# Fitting a minibinder to a Rhodocyclales response regulator

How can a small protein hold on to a surface that is partly charged and partly greasy? On this Rhodocyclales response regulator, a cluster of aspartates and a lysine lie beside a helix bearing methionine and leucine. Burying the nonpolar groups releases water, but burying the charges is costly unless they find partners.

The target, possibly one domain of a longer protein: MPSPATILLVDDSRASRMLCASVMRSQRPDLNLLEAGNGEAALEILSTARPDLAVLDMNMPGISGLELAEKIRVSHPDITLALLTANVQEAIQRRAAGLGVRFFRKPIGEAVISDILQLLD

The starting binder, 83 residues long: LSFMGKIRTLQSIFVAAKAELDGHEATLAKGGVSNDEEAYHKEKTTRMRNRLRYLLAKTDELMGQKVTPELIDLKAAILKALA

Modelled complex:
């Protein structure tokens, strides 16, 4: 059997990561999920693992999800990136598009997660 | 995931979300944070309340399939947290 897809979830909220994981597994039961509570932890994980998809929350203490995406693009240009945000300012959308990062609007629900998981296809 | 597994998952998410909501609200009530920190905590408070509303909807969805004491208790706890 092919190896299950690996997704890195980066969000400073444990509740949000648990909810996202629950919805993802309900749609694809055999996903491998890696979790990070901040950008530094995410970069540490990326030094030893290579997920197929990283899902980044925009609003985190320390570096933002967009700043993290910029760093990941430099060091791991082939990882598929999804950025979750409640904020839809045009400047942020343009920066995300310039990095080749797919932008998804909160709140997280089944439809948004389905769209994110389609990035693995 | 079994029906009871779905309930346990919702319960676990609720516990985490309630704890995070309480923490952000306590920080805001205490004060003494920068404008950027205040904005961060306010946004997270809004997010956690939206999370609780999502859990309420999912709890109601499961109750539509089967009413259990666990779901009744969970719904009451979510409504209390949102009050």

All structures and binding outcomes here are predictions, with no affinity measurements behind them. Each mutation is made in the binder, and each mutant is compared with the running best, initially the starting design.

## Ile13→Asn

Problem: What does asparagine do at position 13, in helix 1?

Solution: It is predicted to destabilize the complex greatly. Ile13 rests against the target's Met18 and Leu19, whereas the mutant cannot be placed reliably. A polar amide probably makes a poor cover for these greasy side chains.

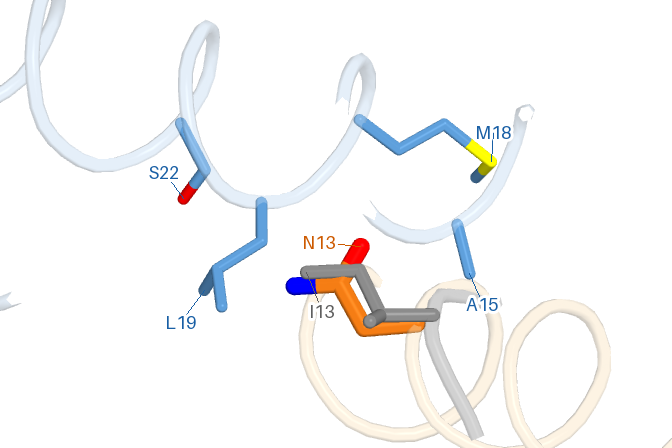
Ile13→Asn overlaid on the earlier pose near Met18 and Leu19, with the old side chain gray, the new one orange and target residues blue. Each close-up shows one of several predicted models, with close polar atoms joined by dashes; the text goes by what most predictions agree on, which may be fewer bonds.

## Lys44→Leu

Problem: How does leucine fare at position 44, in helix 2?

Solution: The mutant ranks far lower. Lys44 forms salt bridges with the target's Asp12 and Asp57 and hydrogen-bonds to its Asn59 backbone. Leucine can do neither, which may explain why no dependable binding mode emerges.

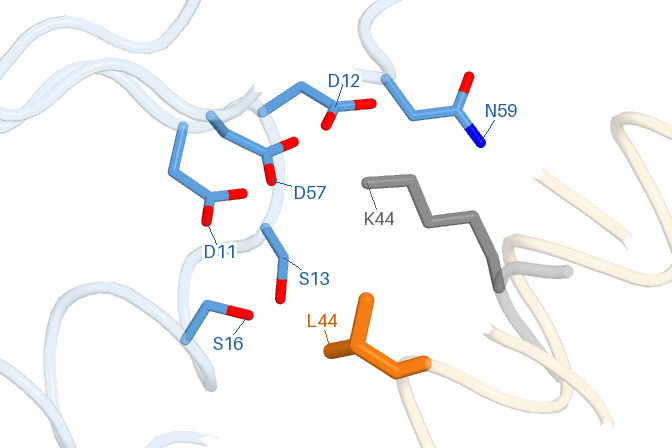
Lys44→Leu among target Asp11, Asp12, Asp57 and Asn59.

## Tyr54→His

Problem: What follows from histidine at position 54, further along helix 2?

Solution: This is expected to hurt badly. Tyr54 lies against the target's Leu19, and the mutant's placement is uncertain. The smaller, more polar ring presumably covers that leucine less well.

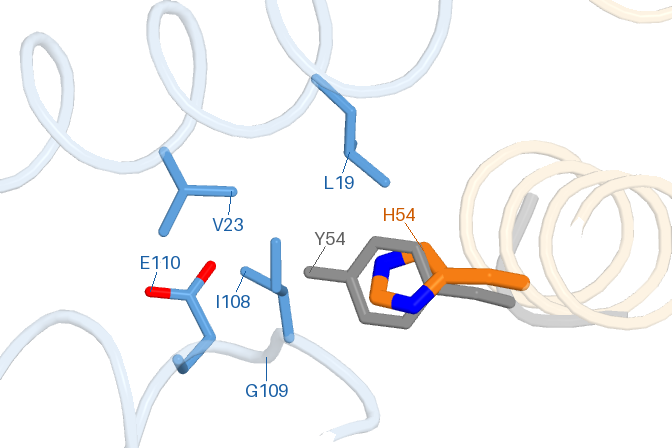
Tyr54→His beside target Leu19, Val23 and Glu110.

## Tyr54→Val

Problem: And what of valine at the same position?

Solution: Valine is predicted to be deleterious, though less so than histidine. Again there is no trustworthy pose. Valine is nonpolar but short, so reach toward the target's Leu19 seems to matter too.

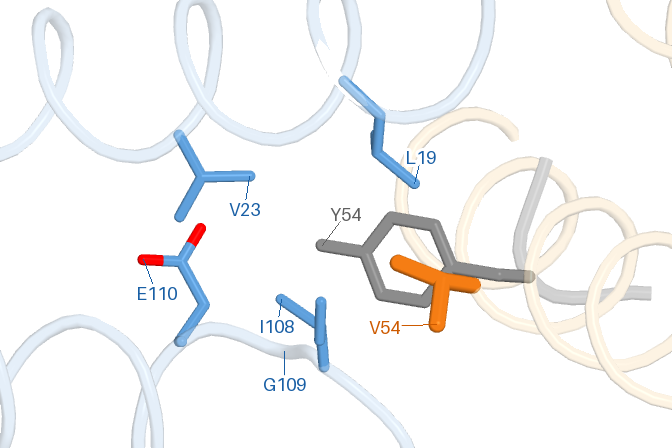
Tyr54→Val beside target Leu19, Val23 and Glu110.

## Lys44→His

Problem: How does histidine compare with lysine at position 44?

Solution: It is predicted to be strongly deleterious, leaving the binding mode unresolved. Histidine can hydrogen-bond, but it is shorter and mostly uncharged at neutral pH. The target's Asp12 and Asp57 apparently need a full positive charge within reach.

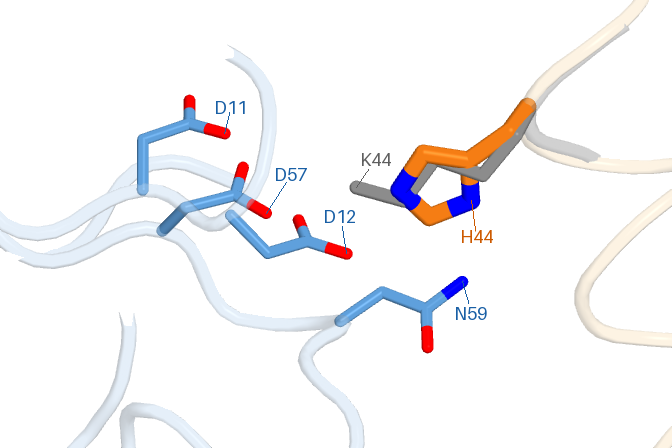
Lys44→His superposed on the earlier pose, near target Asp12, Asp57 and Asn59.

## Ala16→Met

Problem: What is the effect of methionine at position 16, in helix 1?

Solution: The mutant ranks much lower. Ala16 sits against the target's Ala15, and with methionine the model finds no convincing arrangement. A long side chain may not fit where the helices meet.

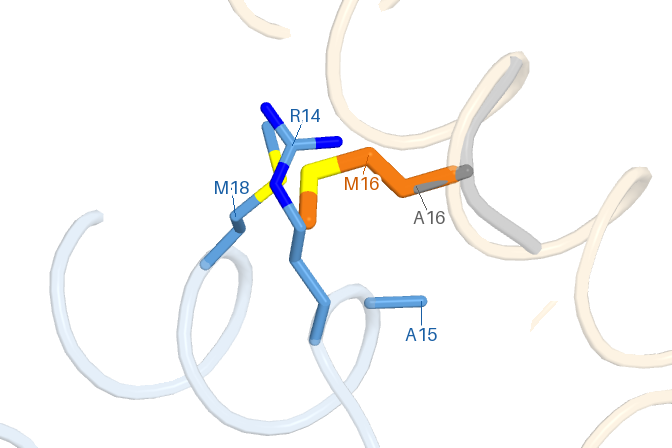
Ala16→Met overlaid on the earlier pose, by target Arg14, Ala15 and Met18.

## Glu37→Lys

Problem: What comes of reversing the charge at position 37, in helix 2?

Solution: The reversal is predicted to be beneficial, and this mutant becomes the running best. Neither residue keeps a lasting contact with the target, so contacts do not explain the gain. Longer-range attraction to the target's aspartates is one possibility.

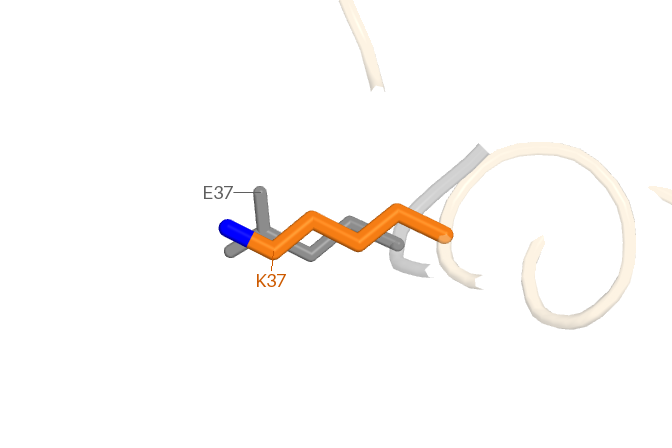
Glu37→Lys, with no target residue near enough to draw.

## Lys44→Leu, with Lys37 present

Problem: How does leucine at position 44 fare in the updated binder?

Solution: Once more it is expected to hurt severely. Lys44 bridges to the target's Asp12 and Asp57, despite the nearby like charge of target Lys106, and the mutant has no reliable pose. The binder's Lys37 seems unable to compensate.

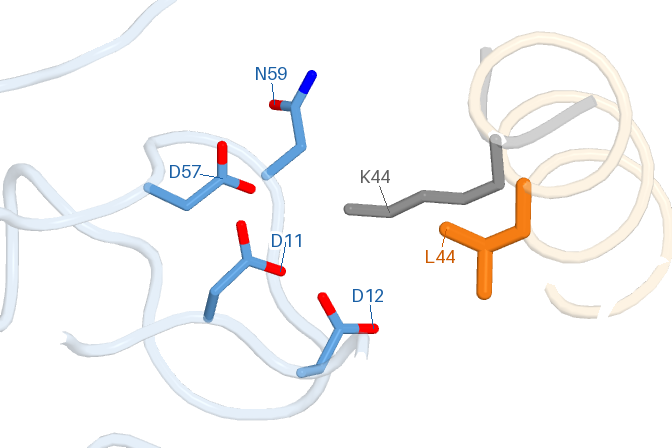
Lys44→Leu near target Asp11, Asp12, Asp57 and Asn59.

## Ser12→Trp

Problem: What does tryptophan do at position 12, in helix 1?

Solution: It is predicted to destabilize the complex. Both serine and tryptophan only graze the target's Met18, so the large ring gains no real packing. The contacts leave the penalty itself unexplained.

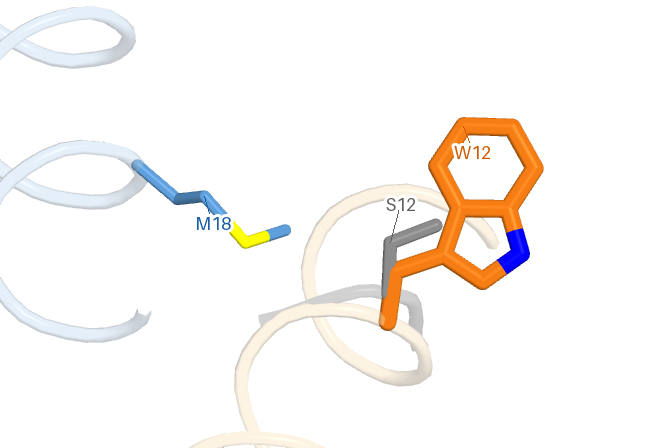
Ser12→Trp next to target Met18.

## Ala16→Val

Problem: How does valine fare at position 16?

Solution: Valine is expected to help, and it joins Lys37 in the running best. It keeps alanine's contact with target Ala15 and also reaches Arg14 and Met18, while the binder's Met48 now meets target Ala15. A compact branched group seems to fill space that methionine cannot use.

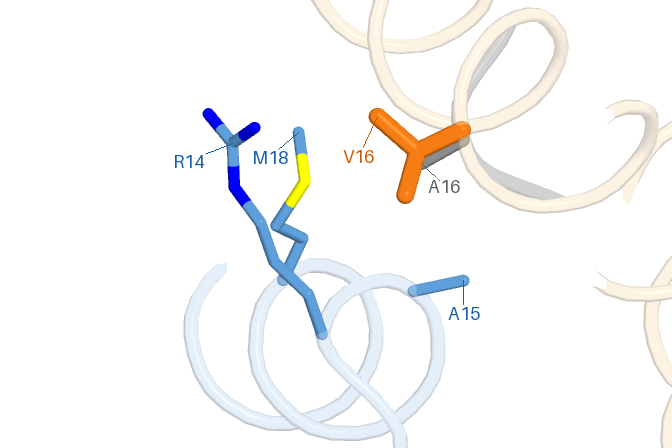
Ala16→Val with target Arg14, Ala15 and Met18.

## Tyr40→Ile

Problem: What happens with isoleucine at position 40, in helix 2?

Solution: A large destabilization of the complex is predicted. Tyr40 hydrogen-bonds to the target's Asp12 and leans on Pro61, while isoleucine makes no persistent contact. The binder also loses the hydrogen bond from Glu43 to target Asn59 and the bridge from Lys44 to target Asp57, though its Arg47 gains a bridge to target Asp12. Tyrosine may steady this whole polar network.

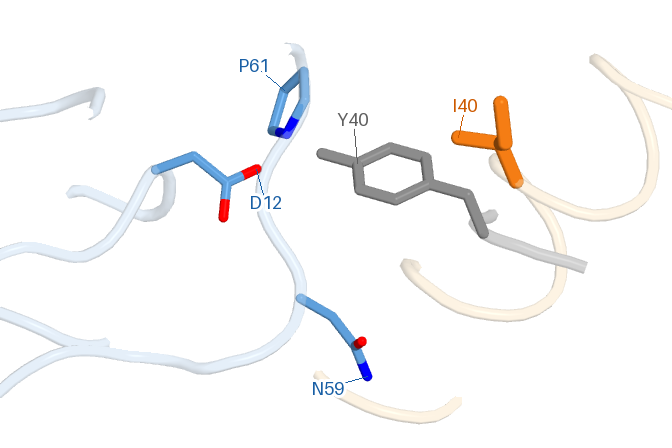
Tyr40→Ile near target Asp12, Asn59 and Pro61.

## Tyr54→Pro

Problem: What is the effect of proline at position 54?

Solution: Proline ranks far lower, with no credible placement on the target. It removes the ring that covers target Leu19 and, lacking a backbone NH, may also distort helix 2.

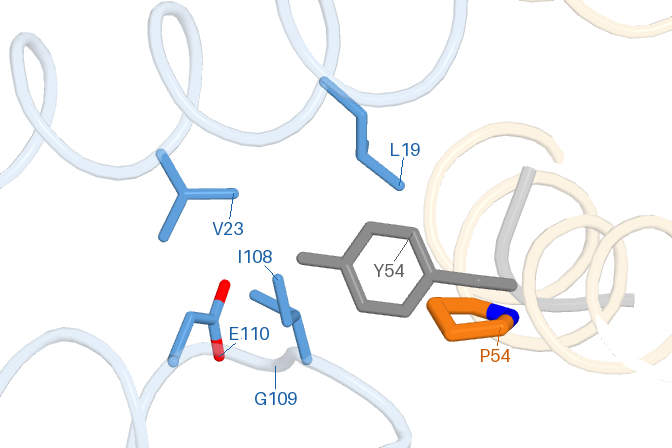
Tyr54→Pro superposed on the earlier pose, near target Leu19, Val23 and Glu110.

## Arg51→Ile

Problem: How does isoleucine compare with arginine at position 51, in helix 2?

Solution: It is predicted to stabilize the complex greatly and is carried forward. Arg51 hydrogen-bonds to the target's Ser16 and touches Leu19, but brings its charge close to Lys106. Ile51 nestles against target Ala15, Ser16 and Leu19, and the binder's Asn50 gains contact with target Pro107. Nonpolar packing and relief from repulsion probably outweigh the lost hydrogen bond.

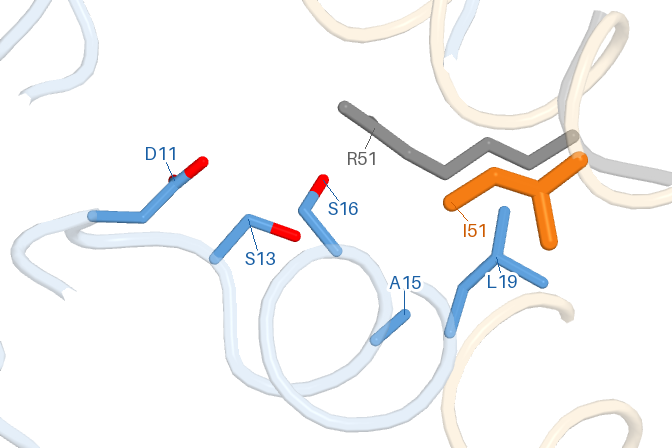
Arg51→Ile against target Ala15, Ser16 and Leu19.

## Arg47→Asp

Problem: What follows from reversing the charge at position 47, in helix 2?

Solution: The mutant ranks higher and becomes the running best. Arg47 bridges to the target's Asp11 and Asp57 and hydrogen-bonds to Ser16, but sits near the positive Lys106. Asp47 pairs with that lysine instead, and the binder's Lys44 picks up target Asp11. The binder's Glu43 now touches target Ala86, though it also nears the like-charged Asp57. Turning a repulsion into a salt bridge plausibly tips the balance.

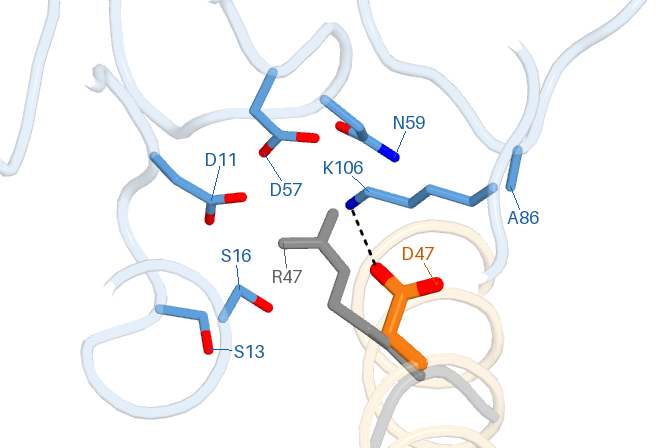
Arg47→Asp among target Asp11, Ser16, Asp57 and Lys106.

## Glu20→Ala

Problem: What does alanine do at position 20, in helix 1?

Solution: It is predicted to be neutral, so the running best stands. Glu20 hydrogen-bonds to the target's Ser13 and to the backbone of Arg14 and Ala15. Alanine gives all this up, and the bridge from binder Lys44 to target Asp11 also goes. Glutamate's bonds may only just repay the cost of shedding water.

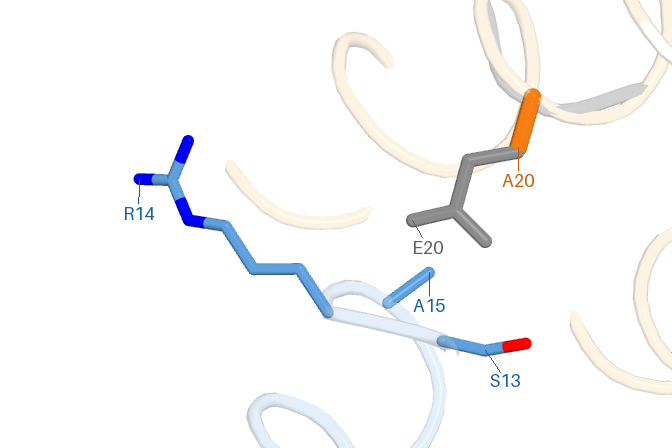
Glu20→Ala by target Ser13, Arg14 and Ala15.

## Glu20→Asn

Problem: And how does asparagine fare there?

Solution: The ranking hardly moves, and Glu20 stays. The shorter amide merely brushes the target's Ser13 and Arg14, again suggesting that glutamate's hydrogen bonds add little overall.

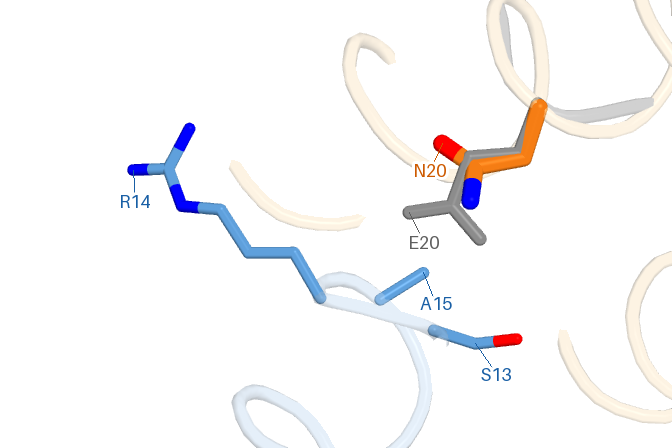
Glu20→Asn by target Ser13, Arg14 and Ala15.

## Ile13→Met

Problem: What is the effect of methionine at position 13?

Solution: No appreciable change in stability is predicted, and Ile13 is retained. Methionine still covers the target's Met18 and Leu19 and extends to Ser22, while the binder's Tyr54 loses touch with target Val23. Taken with asparagine, this suggests that nonpolar character matters more here than exact shape.

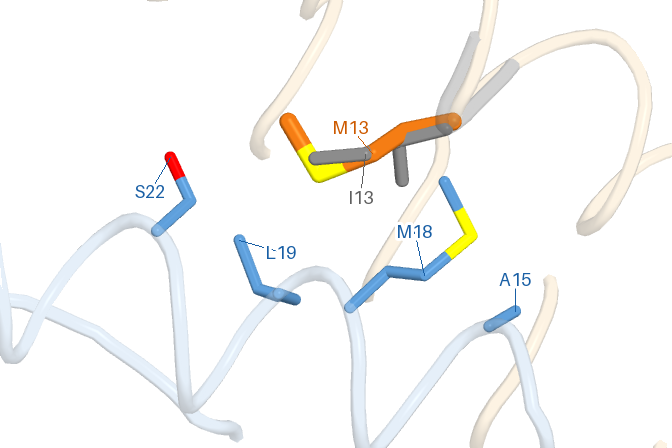
Ile13→Met facing target Met18, Leu19 and Ser22.

## Tyr54→Glu

Problem: What comes of glutamate at position 54?

Solution: It is expected to hurt greatly. Tyr54 by now contacts the target's Leu19, Val23, Gly109 and Glu110, and hydrogen-bonds to Glu110. The mutant's pose is uncertain, but glutamate would likely cover this patch poorly and repel Glu110.

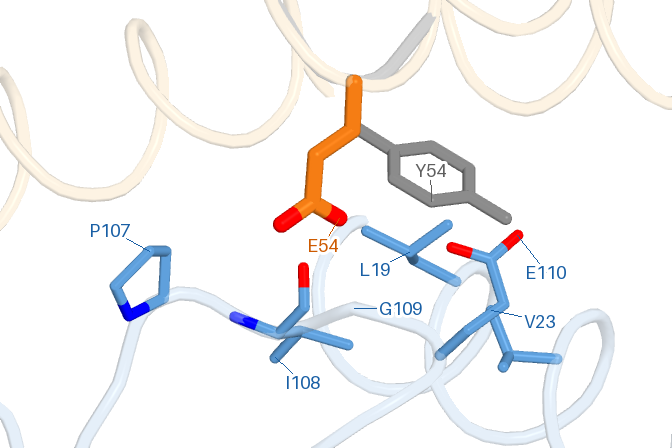
Tyr54→Glu overlaid on the earlier pose, near target Leu19, Val23, Gly109 and Glu110.

## Ile51→Val

Problem: How does valine compare with isoleucine at position 51?

Solution: Valine is predicted to be neutral, and Ile51 remains. It keeps contact with target Leu19 but not Ala15 or Ser16, and the bridge from binder Lys44 to target Asp11 is lost. An uncharged group against Leu19 may supply most of the advantage over arginine.

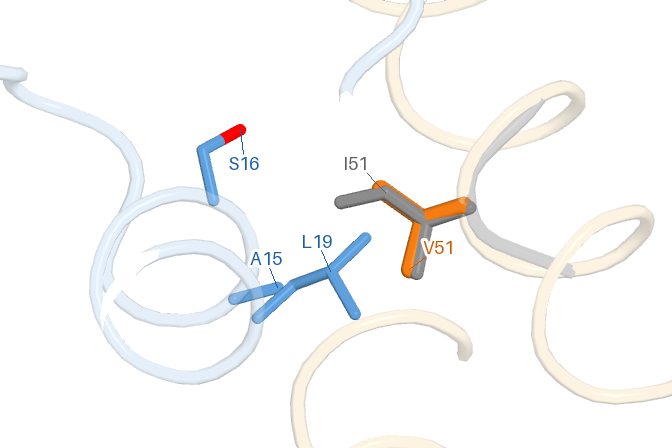
Ile51→Val near target Ala15, Ser16 and Leu19.

## Ala16→Val + Glu37→Lys + Arg47→Asp + Arg51→Ile

The best design overall carries these four mutations. It ranks far higher than the start, and its interface is modelled with confidence.

Its sequence: LSFMGKIRTLQSIFVVAKAELDGHEATLAKGGVSNDKEAYHKEKTTDMRNILRYLLAKTDELMGQKVTPELIDLKAAILKALA

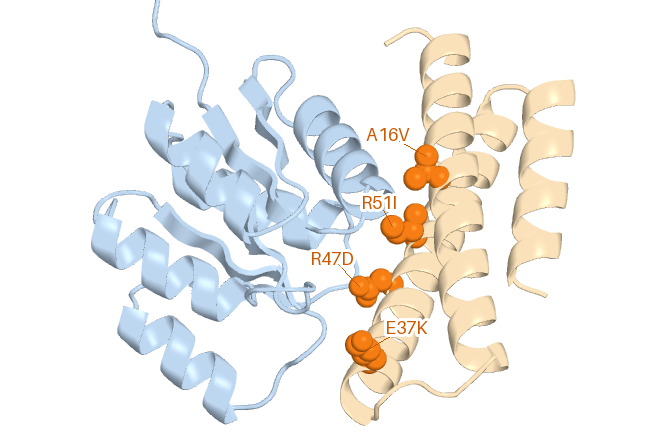
The final complex, with the target pale blue, the binder pale orange and the mutated side chains as orange spheres.

## What this target wants

Against the target's Ala15, Met18 and Leu19, the predictions favor nonpolar binder residues of suitable size: isoleucine or methionine at 13, compact valine at 16, and isoleucine or valine at 51. Tyrosine at 54 outranks every replacement tried, probably because it combines broad packing with a hydrogen bond to target Glu110. The binder's Lys58 also pairs with that glutamate, though its contribution is untested.

At the charged patch, the predictions favor lysine at binder position 44 for the target's aspartates, aspartate at 47 for its Lys106, and tyrosine at 40 for its Asp12 and Pro61. Lysine is preferred to glutamate at 37 without direct contact, while position 20 tolerates alanine or asparagine.

They disfavor a polar amide at 13, tryptophan at 12, a long side chain at 16, and the loss of Tyr40, Lys44 or Tyr54. They also argue against arginine at 47 or 51, where its charge approaches the target's Lys106.